# Side-chain swaps in a nanobody against dTDP-4-dehydrorhamnose 3,5-epimerase

The target is dTDP-4-dehydrorhamnose 3,5-epimerase, an enzyme of rhamnose biosynthesis, from the Bacteroidota/Chlorobiota group.

Target sequence: MNIIRTKIDGVLILESQLFRDNRGFFAELLNQKELDANSIDFKILQVNHSLSTQMGTLRGLHFQIKPFQQKKIVCCPKGVLFDVAVDLRPQSPSFLQYLTFVMVGSENHIDSIGSLANIPNDYIIHFPNKVLIPDGFAHGFLTLTPNSEILYLLDNFYSKECERTIRYDDPNINIQWPNLGRNFILSEKDKNAPYFVNFDISELL

Starting nanobody (115 residues): QVQLVESGGGLVQAGGSLRLSCAASGFTSDPLIMAWYRQAPGKEREWVAAIFVLQGVTKYADSVKGRFTISRDNAKNTVYLQMNSLKPEDTAVYYCYVKGNRPYWGQGTQVTVSA

In silico complex, binder last:
Amino acid sequence: MNIIRTKIDGVLILESQLFRDNRGFFAELLNQKELDANSIDFKILQVNHSLSTQMGTLRGLHFQIKPFQQKKIVCCPKGVLFDVAVDLRPQSPSFLQYLTFVMVGSENHIDSIGSLANIPNDYIIHFPNKVLIPDGFAHGFLTLTPNSEILYLLDNFYSKECERTIRYDDPNINIQWPNLGRNFILSEKDKNAPYFVNFDISELL
Amino acid sequence: QVQLVESGGGLVQAGGSLRLSCAASGFTSDPLIMAWYRQAPGKEREWVAAIFVLQGVTKYADSVKGRFTISRDNAKNTVYLQMNSLKPEDTAVYYCYVKGNRPYWGQGTQVTVSA
């Protein structure tokens, strides 16, 4: 497993091998020995999987506060995603800076999404490669293809009481989401989430 | 080219006051957040105060609440930190932080509070 440091401290790209033959592919998504060998403090406690049937589905921006803060390893096995991690650590030099990833599934090709292939982004992540997002980050994504999937490997449990959502179009974070020529599809919870200015900074890590 | 120019630091006796200024120039888009951080010797940089420009909302770290006031000149990209009732524990290099499309940092100004 190869580790690539991003321009935001603690956000890592985890590179893994994809073995292909005429039957398809095999990939070891995560190996605890390799995490330990690289001094990555991450123990899987929960695994989540989502499928978004429609292009233009937006989920986020999500995080959890103490004591259920979460590190996340995110992976896109199918489809193409515009994935975002926002640094919410108040003492971080990159506080409220965000990173963008174009995540591409094993059988997907970035050129097949037409003009969307030119979307500005910080990194391109091909399955089975993954992004590690530390505690103190908000996470979200926008699907760029139908039937897009994301896997979450989490080091803490879901807590309804500790879950927080920041509205995706927050004017202070100011994420430059791709223009798809249509309204995004969001849950009512995500659509009606508060802006960052309404959050208690003391709840952030 | 973005520039952040801090001024107003210096030496002051405990219980005294200082006013820091940070003039921001060269931004291609309006600042969204303006803030002050500080770093004492041997310690990590810590957030002190912020102003959310669009909303006009101010926020403070617990350690300075009631003693420090952040403000902004509405006609300029200049942010101020009025520091009252200074304590030796406030001794640090104070950094200006301004976020437009991305965050920018000043070079810092030294504040020293003598007992």
């Amino acid at each position: 497993m190869n580790i690539i440091r991003t321009k935001i401290d603690g956000v890592l790209i985890l590179e893994s091998q994809l073995f292909r033959d005429n039957r398809g592919f095999f990939a070891e998504l995560l190996n605890q020995k390799e995490l330990d060998a690289n001094s990555i403090d991450f123990k899987i406690l929960q695994v989540n999987h989502s499928l978004s049937t429609q292009m233009g589905t937006l989920r986020g921006l999500h995080f959890q506060i103490k004591p259920f803060q979460q590190k996340k390893i995110v992976c896109c096995p199918k489809g193409v995603l515009f994935d975002v991690a926002v640094d919410l650590r108040p003492q971080s030099p990159s506080f409220l800076q965000y990173l963008t990833f174009v995540m591409v599934g094993s059988e997907n090709h970035i050129d097949s999404i037409g003009s969307l292939a030119n979307i500005p982004n910080d990194y391109i992540i091909h399955f089975p490669n993954k992004v590690l997002i530390p505690d103190g980050f908000a996470h979200g994504f926008l699907t760029l293809t139908p039937n897009s999937e994301i896997l979450y490997l989490l080091d803490n449990f879901y807590s309804k009481e500790c879950e927080r959502t920041i509205r995706y179009d927050d004017p202070n974070i100011n994420i430059q989401w791709p223009n798809l020529g249509r309204n995004f599809i969001l849950s009512e919870k995500d659509k009606n989430a508060p802006y960052f200015v309404n959050f208690d900074i003391s709840e952030l890590l | 080219q973005v520039q952040l120019v801090e001024s107003g630091g210096g030496l002051v006796q405990a219980g005294g006051s200082l006013r820091l200024s940070c003039a921001a120039s060269g931004f291609t888009s309006d600042p969204l957040i303006m803030a002050w951080y500080r770093q004492a010797p041997g310690k990590e940089r810590e957030w002190v105060a912020a102003i959310f420009v669009l909303q006009g909302v101010t926020k403070y770290a617990d350690s300075v609440k009631g003693r420090f006031t952040i403000s902004r000149d509405n006609a300029k990209n200049t942010v101020y930190l009025q520091m009252n009732s200074l304590k030796p524990e406030d001794t640090a290099v104070y950094y200006c932080y301004v976020k437009g499309n991305r965050p920018y940092w000043g070079q810092g100004t030294q504040v020293t509070v003598s007992a």

The site spans three target segments: the P90–F95 loop with strand residues L96 and Q97, the P171–N174 loop, and the partly helical stretch from F196 to S202. Numbering is sequential along each chain and follows no antibody scheme.

All structures and changes in binding are computed, not measured. Each mutant is built on and compared with the incumbent, the best design so far.

## 1. Q55G

Binder Q55, in CDR2, hydrogen-bonds to target N172 and rests against target V197. As long as Q55G is included, the binder is predicted to fall far short of the incumbent. Glycine keeps no steady contact with the target. Removing the side chain probably leaves a gap and loosens the loop.

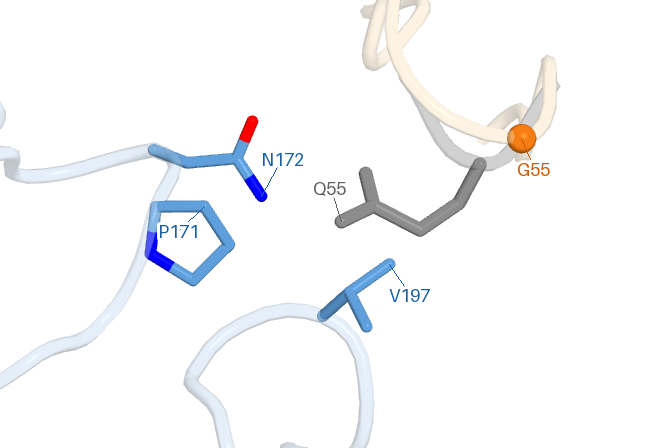
Q55G beside target P171, N172 and V197, with the old side chain gray, the new residue orange and target residues blue. In every panel, a dashed line is a polar contact in that particular model; the description keeps to bonds found in a majority of the models.

## 2. K99R

Binder K99, in CDR3, lies against target L96 and hydrogen-bonds to the target backbone at N172 and I173. The K99R change severely hurts predicted binding. Arginine bonds to the backbone of target L96 and I173, and binder L32 also loses touch with target N172. The charge is conserved, so the broad guanidinium group probably fits poorly where lysine's compact tip sits.

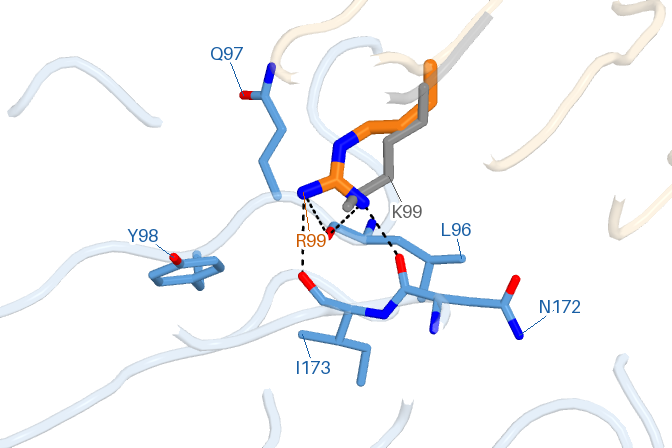
K99R with target L96, Q97, Y98, N172 and I173.

## 3. Q55M

This swap replaces binder Q55, which touches target N172 and V197, with a nonpolar residue of similar length. Per the model, Q55M probably impairs recognition of the target greatly. No reliable pose emerges, so its contacts are unknown. Length alone seems insufficient here, and polarity may matter.

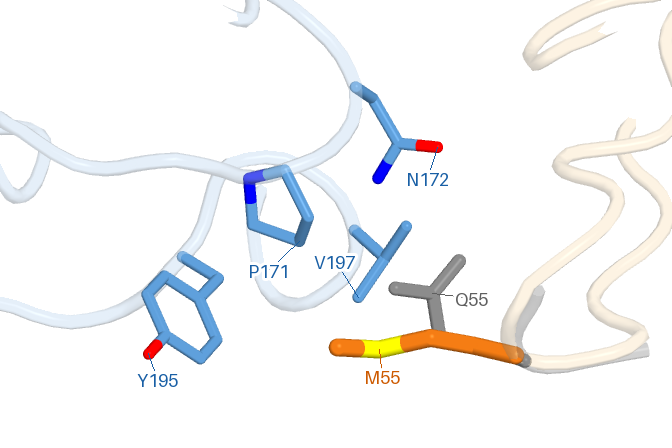
Q55M near target P171, N172, Y195 and V197.

## 4. F52I

The ring of binder F52, in CDR2, sits against target N172, F196 and V197. With F52I included, the binder is expected to underperform the incumbent by a wide margin. The model cannot place it with confidence. A smaller, branched side chain probably cannot cover this largely hydrophobic patch as a flat ring does.

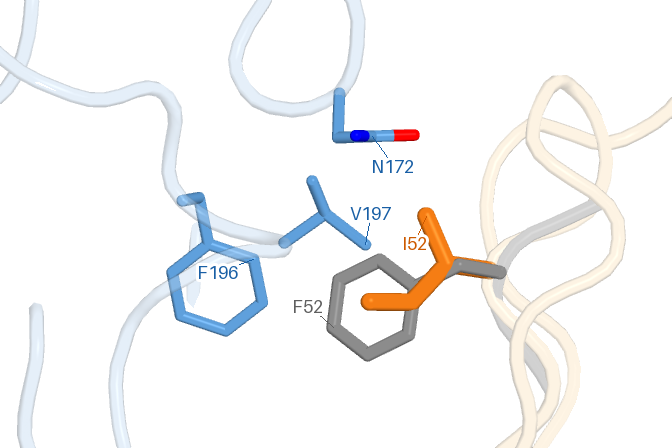
F52I with target N172, F196 and V197.

## 5. K99L

Binder K99 links target L96 to the backbone of target N172 and I173. The K99L change hurts modelled binding. Leucine contacts target F95 and L96 but cannot make lysine's hydrogen bonds. Binder Y97, N101 and P103 gain contacts along the target's P90–Q97 segment, while binder L32 and I33 leave target N172 and binder Y37 loses its bond to target P90. This shift suggests that lysine anchors the nanobody to the target's N172 loop.

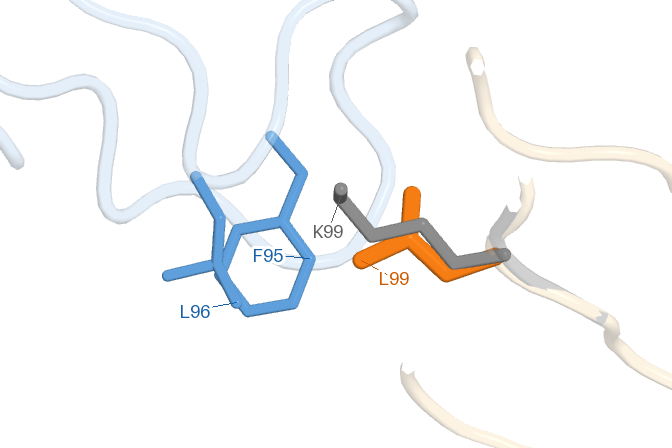
K99L with target F95 and L96, showing the old binder superimposed on the new pose.

## 6. K59F/P103L

Binder K59, in CDR2, bonds to the target backbone at V197 and F199 and touches target I201. Binder P103, in CDR3, contacts target Q97. Per the model, K59F/P103L probably impairs recognition.

Binder F59 lies against target V197 and I201, and binder L103 against target S94 and Q97. Binder W47 and F52 gain contacts, while L32 and V57 lose some. The missing backbone bonds at position 59 are a plausible cause, although the swaps are not tested separately.

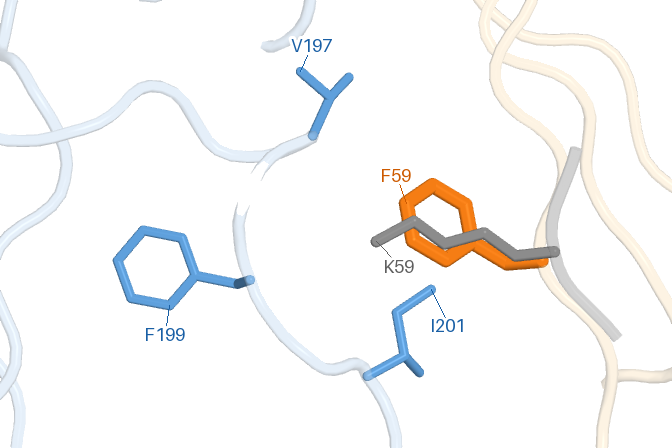
K59F with target V197, F199 and I201.

## 7. L32N

Binder L32, in CDR1, rests against target N172 and N174. As long as L32N is included, the binder is predicted to outbind the incumbent, and this mutant takes its place. Asparagine hydrogen-bonds to the backbone of target P171. A small polar side chain probably suits this asparagine-rich loop better than leucine does.

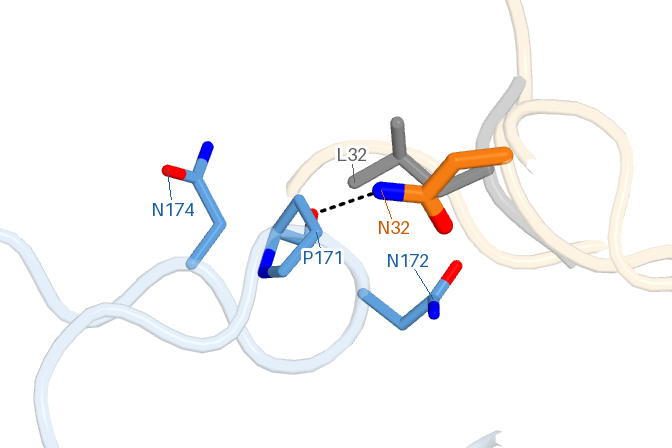
L32N with target P171, N172 and N174.

## 8. I33V/P103L

In the incumbent, binder I33 of CDR1 touches target N172, and binder P103 touches target S94 and Q97. The I33V/P103L change helps predicted binding, and both swaps are carried forward.

Binder V33 contacts target L96 and N172, and binder L103 contacts target S94. The backbone of binder W47 gains a bond to target Q91, and binder K59 gains contact with target V197, while binder N32 loses its bond to target P171. The interface may settle more snugly, but neither swap can be credited alone.

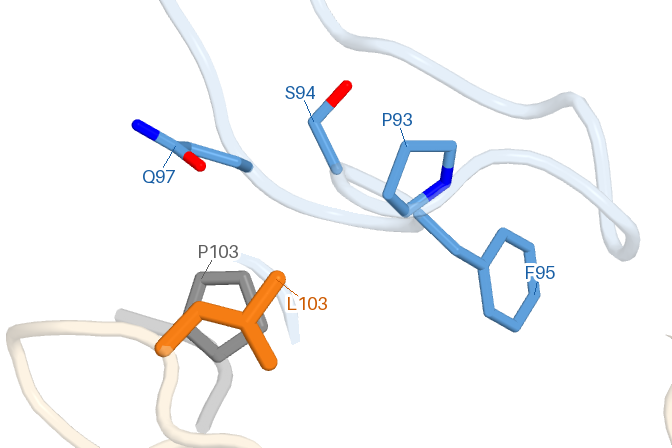
P103L with target P93, S94, F95 and Q97.

## 9. K59Q

Binder K59 now bonds to the backbone of target V197 and F199 and lies against target V197 and I201. Per the model, K59Q probably enhances recognition, making this mutant the incumbent. Glutamine bonds to the backbone of target F199 and I201 and still rests on I201. Its amide can both donate and accept hydrogen bonds, which may match this exposed backbone better than lysine's donor-only tip.

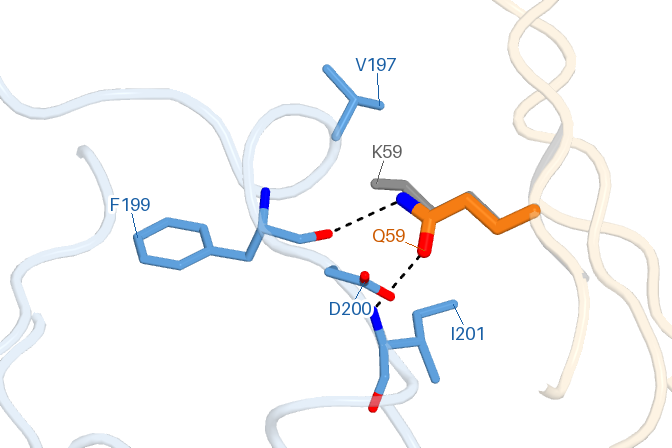
K59Q with target V197, F199, D200 and I201.

## 10. F52L/L103R

Binder F52 covers target N172, F196, V197 and I201, while binder L103 touches target S94 and Q97. With F52L/L103R included, the binder is expected to trail the incumbent badly. No dependable pose is found. Loss of the ring is a likely cause, given F52I, but the new charge at position 103 may contribute.

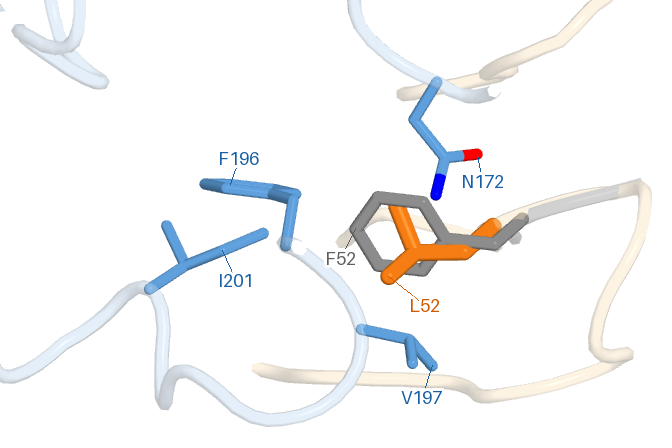
F52L with target N172, F196, V197 and I201.

## 11. L54I

Binder L54, in CDR2, contacts target P171. The L54I change is roughly neutral for predicted binding and is not retained. Isoleucine touches the same proline, suggesting that this hydrophobic contact tolerates either branching pattern.

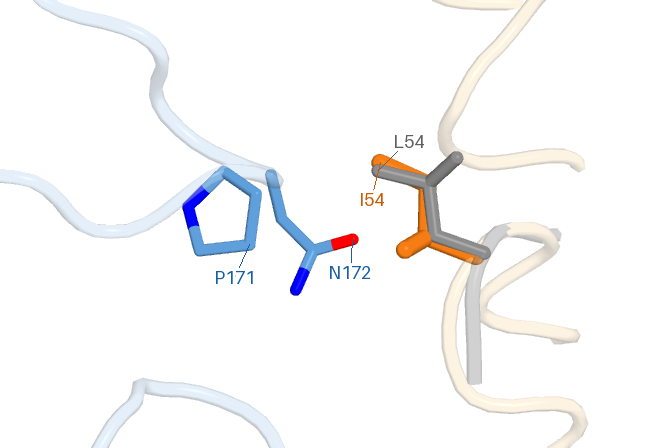
L54I with target P171 and N172.

## 12. Q55N

Binder Q55 still bonds to target N172 and touches target V197. Per the model, Q55N probably leaves recognition intact, and the incumbent stays. Asparagine only grazes target V197, but binder N32 regains its bond to target P171 and binder Y37 gains contact with target P90. These gains may compensate. The bond to target N172 thus appears dispensable in this background, and the contacts do not fully explain why asparagine fares better than glycine or methionine.

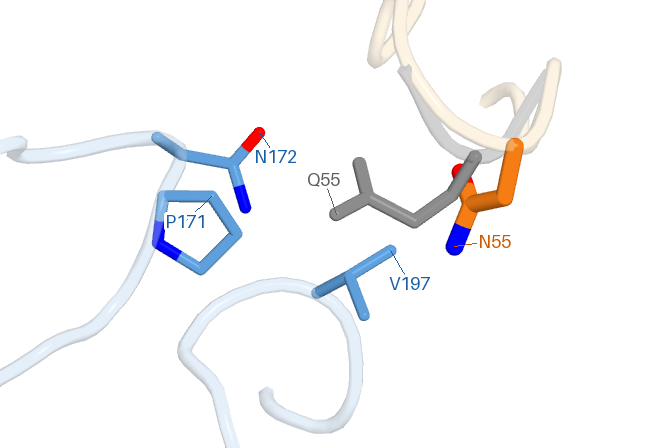
Q55N with target P171, N172 and V197.

## 13. N32S

Binder N32 lies against target N172. As long as N32S is included, the binder is predicted to track the incumbent closely, so the swap is not adopted. Serine keeps that contact and bonds to the backbone of target N172. Small size and polarity seem to matter more here than any particular hydrogen bond.

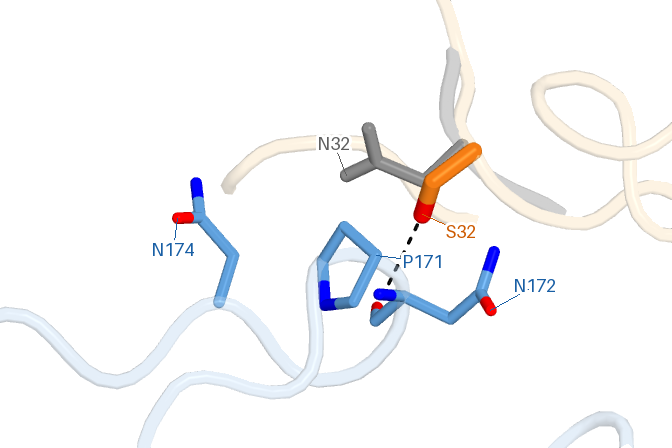
N32S with target P171, N172 and N174.

## 14. Q55H/Q59R

Binder Q55 engages target N172 and V197, and binder Q59 bonds to the backbone of target F199 and I201. The Q55H/Q59R change sharply hurts modelled binding.

Binder H55 touches target P171 and V197 without bonding to N172. Binder R59 stays against target I201 but trades glutamine's bonds for one to the backbone of target V197. New contacts from binder N32 and K99 evidently do not compensate. Either bulkier side chain may fit poorly, and their effects cannot be separated.

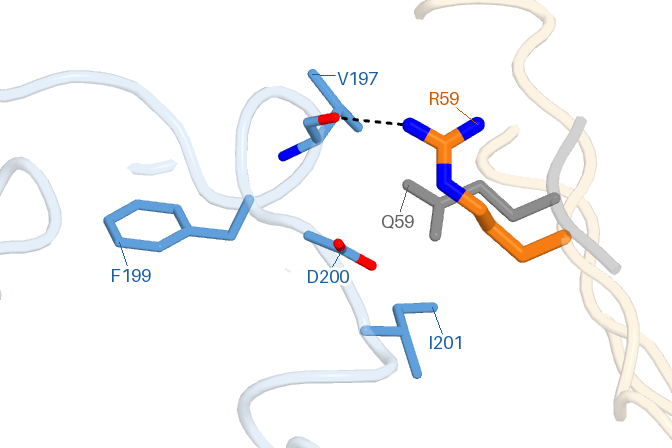
Q59R with target V197, F199, D200 and I201.

## 15. N101W/L103I

In CDR3, binder N101 only brushes target N174, and binder L103 contacts target S94 and Q97. Per the model, N101W/L103I probably leaves recognition about unchanged, and neither swap is kept.

Binder W101 reaches target Q176, and binder I103 preserves leucine's contacts. Binder N32 bonds to target P171 again, while binder Y97 stops resting on target F95. The added ring probably lies too near the rim to contribute much, though opposing effects could cancel.

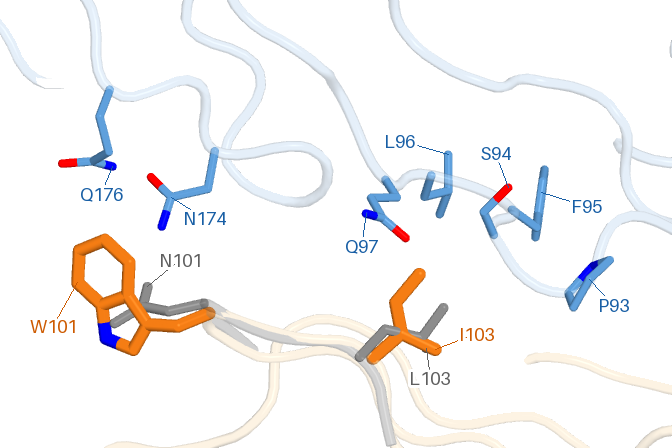
N101W/L103I with target P93 through Q97, N174 and Q176.

## Final design

The best design is mutant 9, which carries L32N/I33V/K59Q/P103L. Its interface is modelled with confidence, and its predicted binding is far better than that of the starting nanobody.

Final sequence: QVQLVESGGGLVQAGGSLRLSCAASGFTSDPNVMAWYRQAPGKEREWVAAIFVLQGVTQYADSVKGRFTISRDNAKNTVYLQMNSLKPEDTAVYYCYVKGNRLYWGQGTQVTVSA

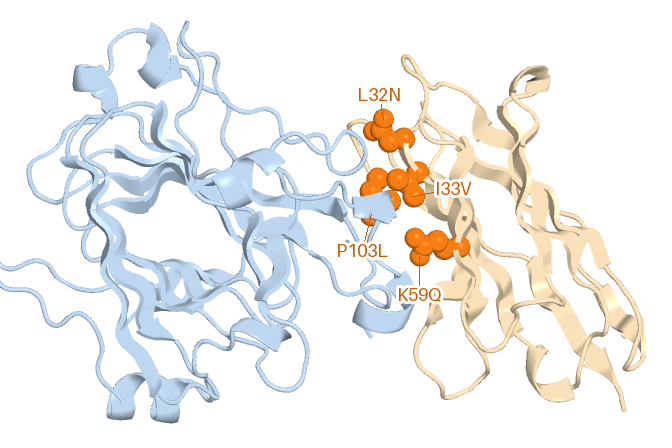
The final complex, with the target pale blue, the binder pale orange and side chains that differ from the start as orange spheres.

## What the target wants from a binder

The predictions favor an aromatic ring at binder position 52, over target F196 and V197, and lysine at 99, bridging target L96 and the N172–I173 backbone. They favor glutamine at 59 for the target's F199–I201 backbone, glutamine or asparagine at 55, and asparagine or serine at 32 beside target N172.

Valine at binder position 33 and leucine at 103 are favored as a pair. Position 54 accepts leucine or isoleucine, and tryptophan at 101 is tolerated alongside isoleucine at 103. Binder Y37, W47, Y97 and W105 line the target's P90–F95 loop, largely through hydrogen bonds involving backbone atoms, but their importance is untested.

The predictions argue against isoleucine at binder position 52, arginine or leucine at 99, and glycine or methionine at 55. Leucine at 52, histidine at 55, phenylalanine or arginine at 59, and arginine at 103 are also suspect, although each appears only in a double mutant.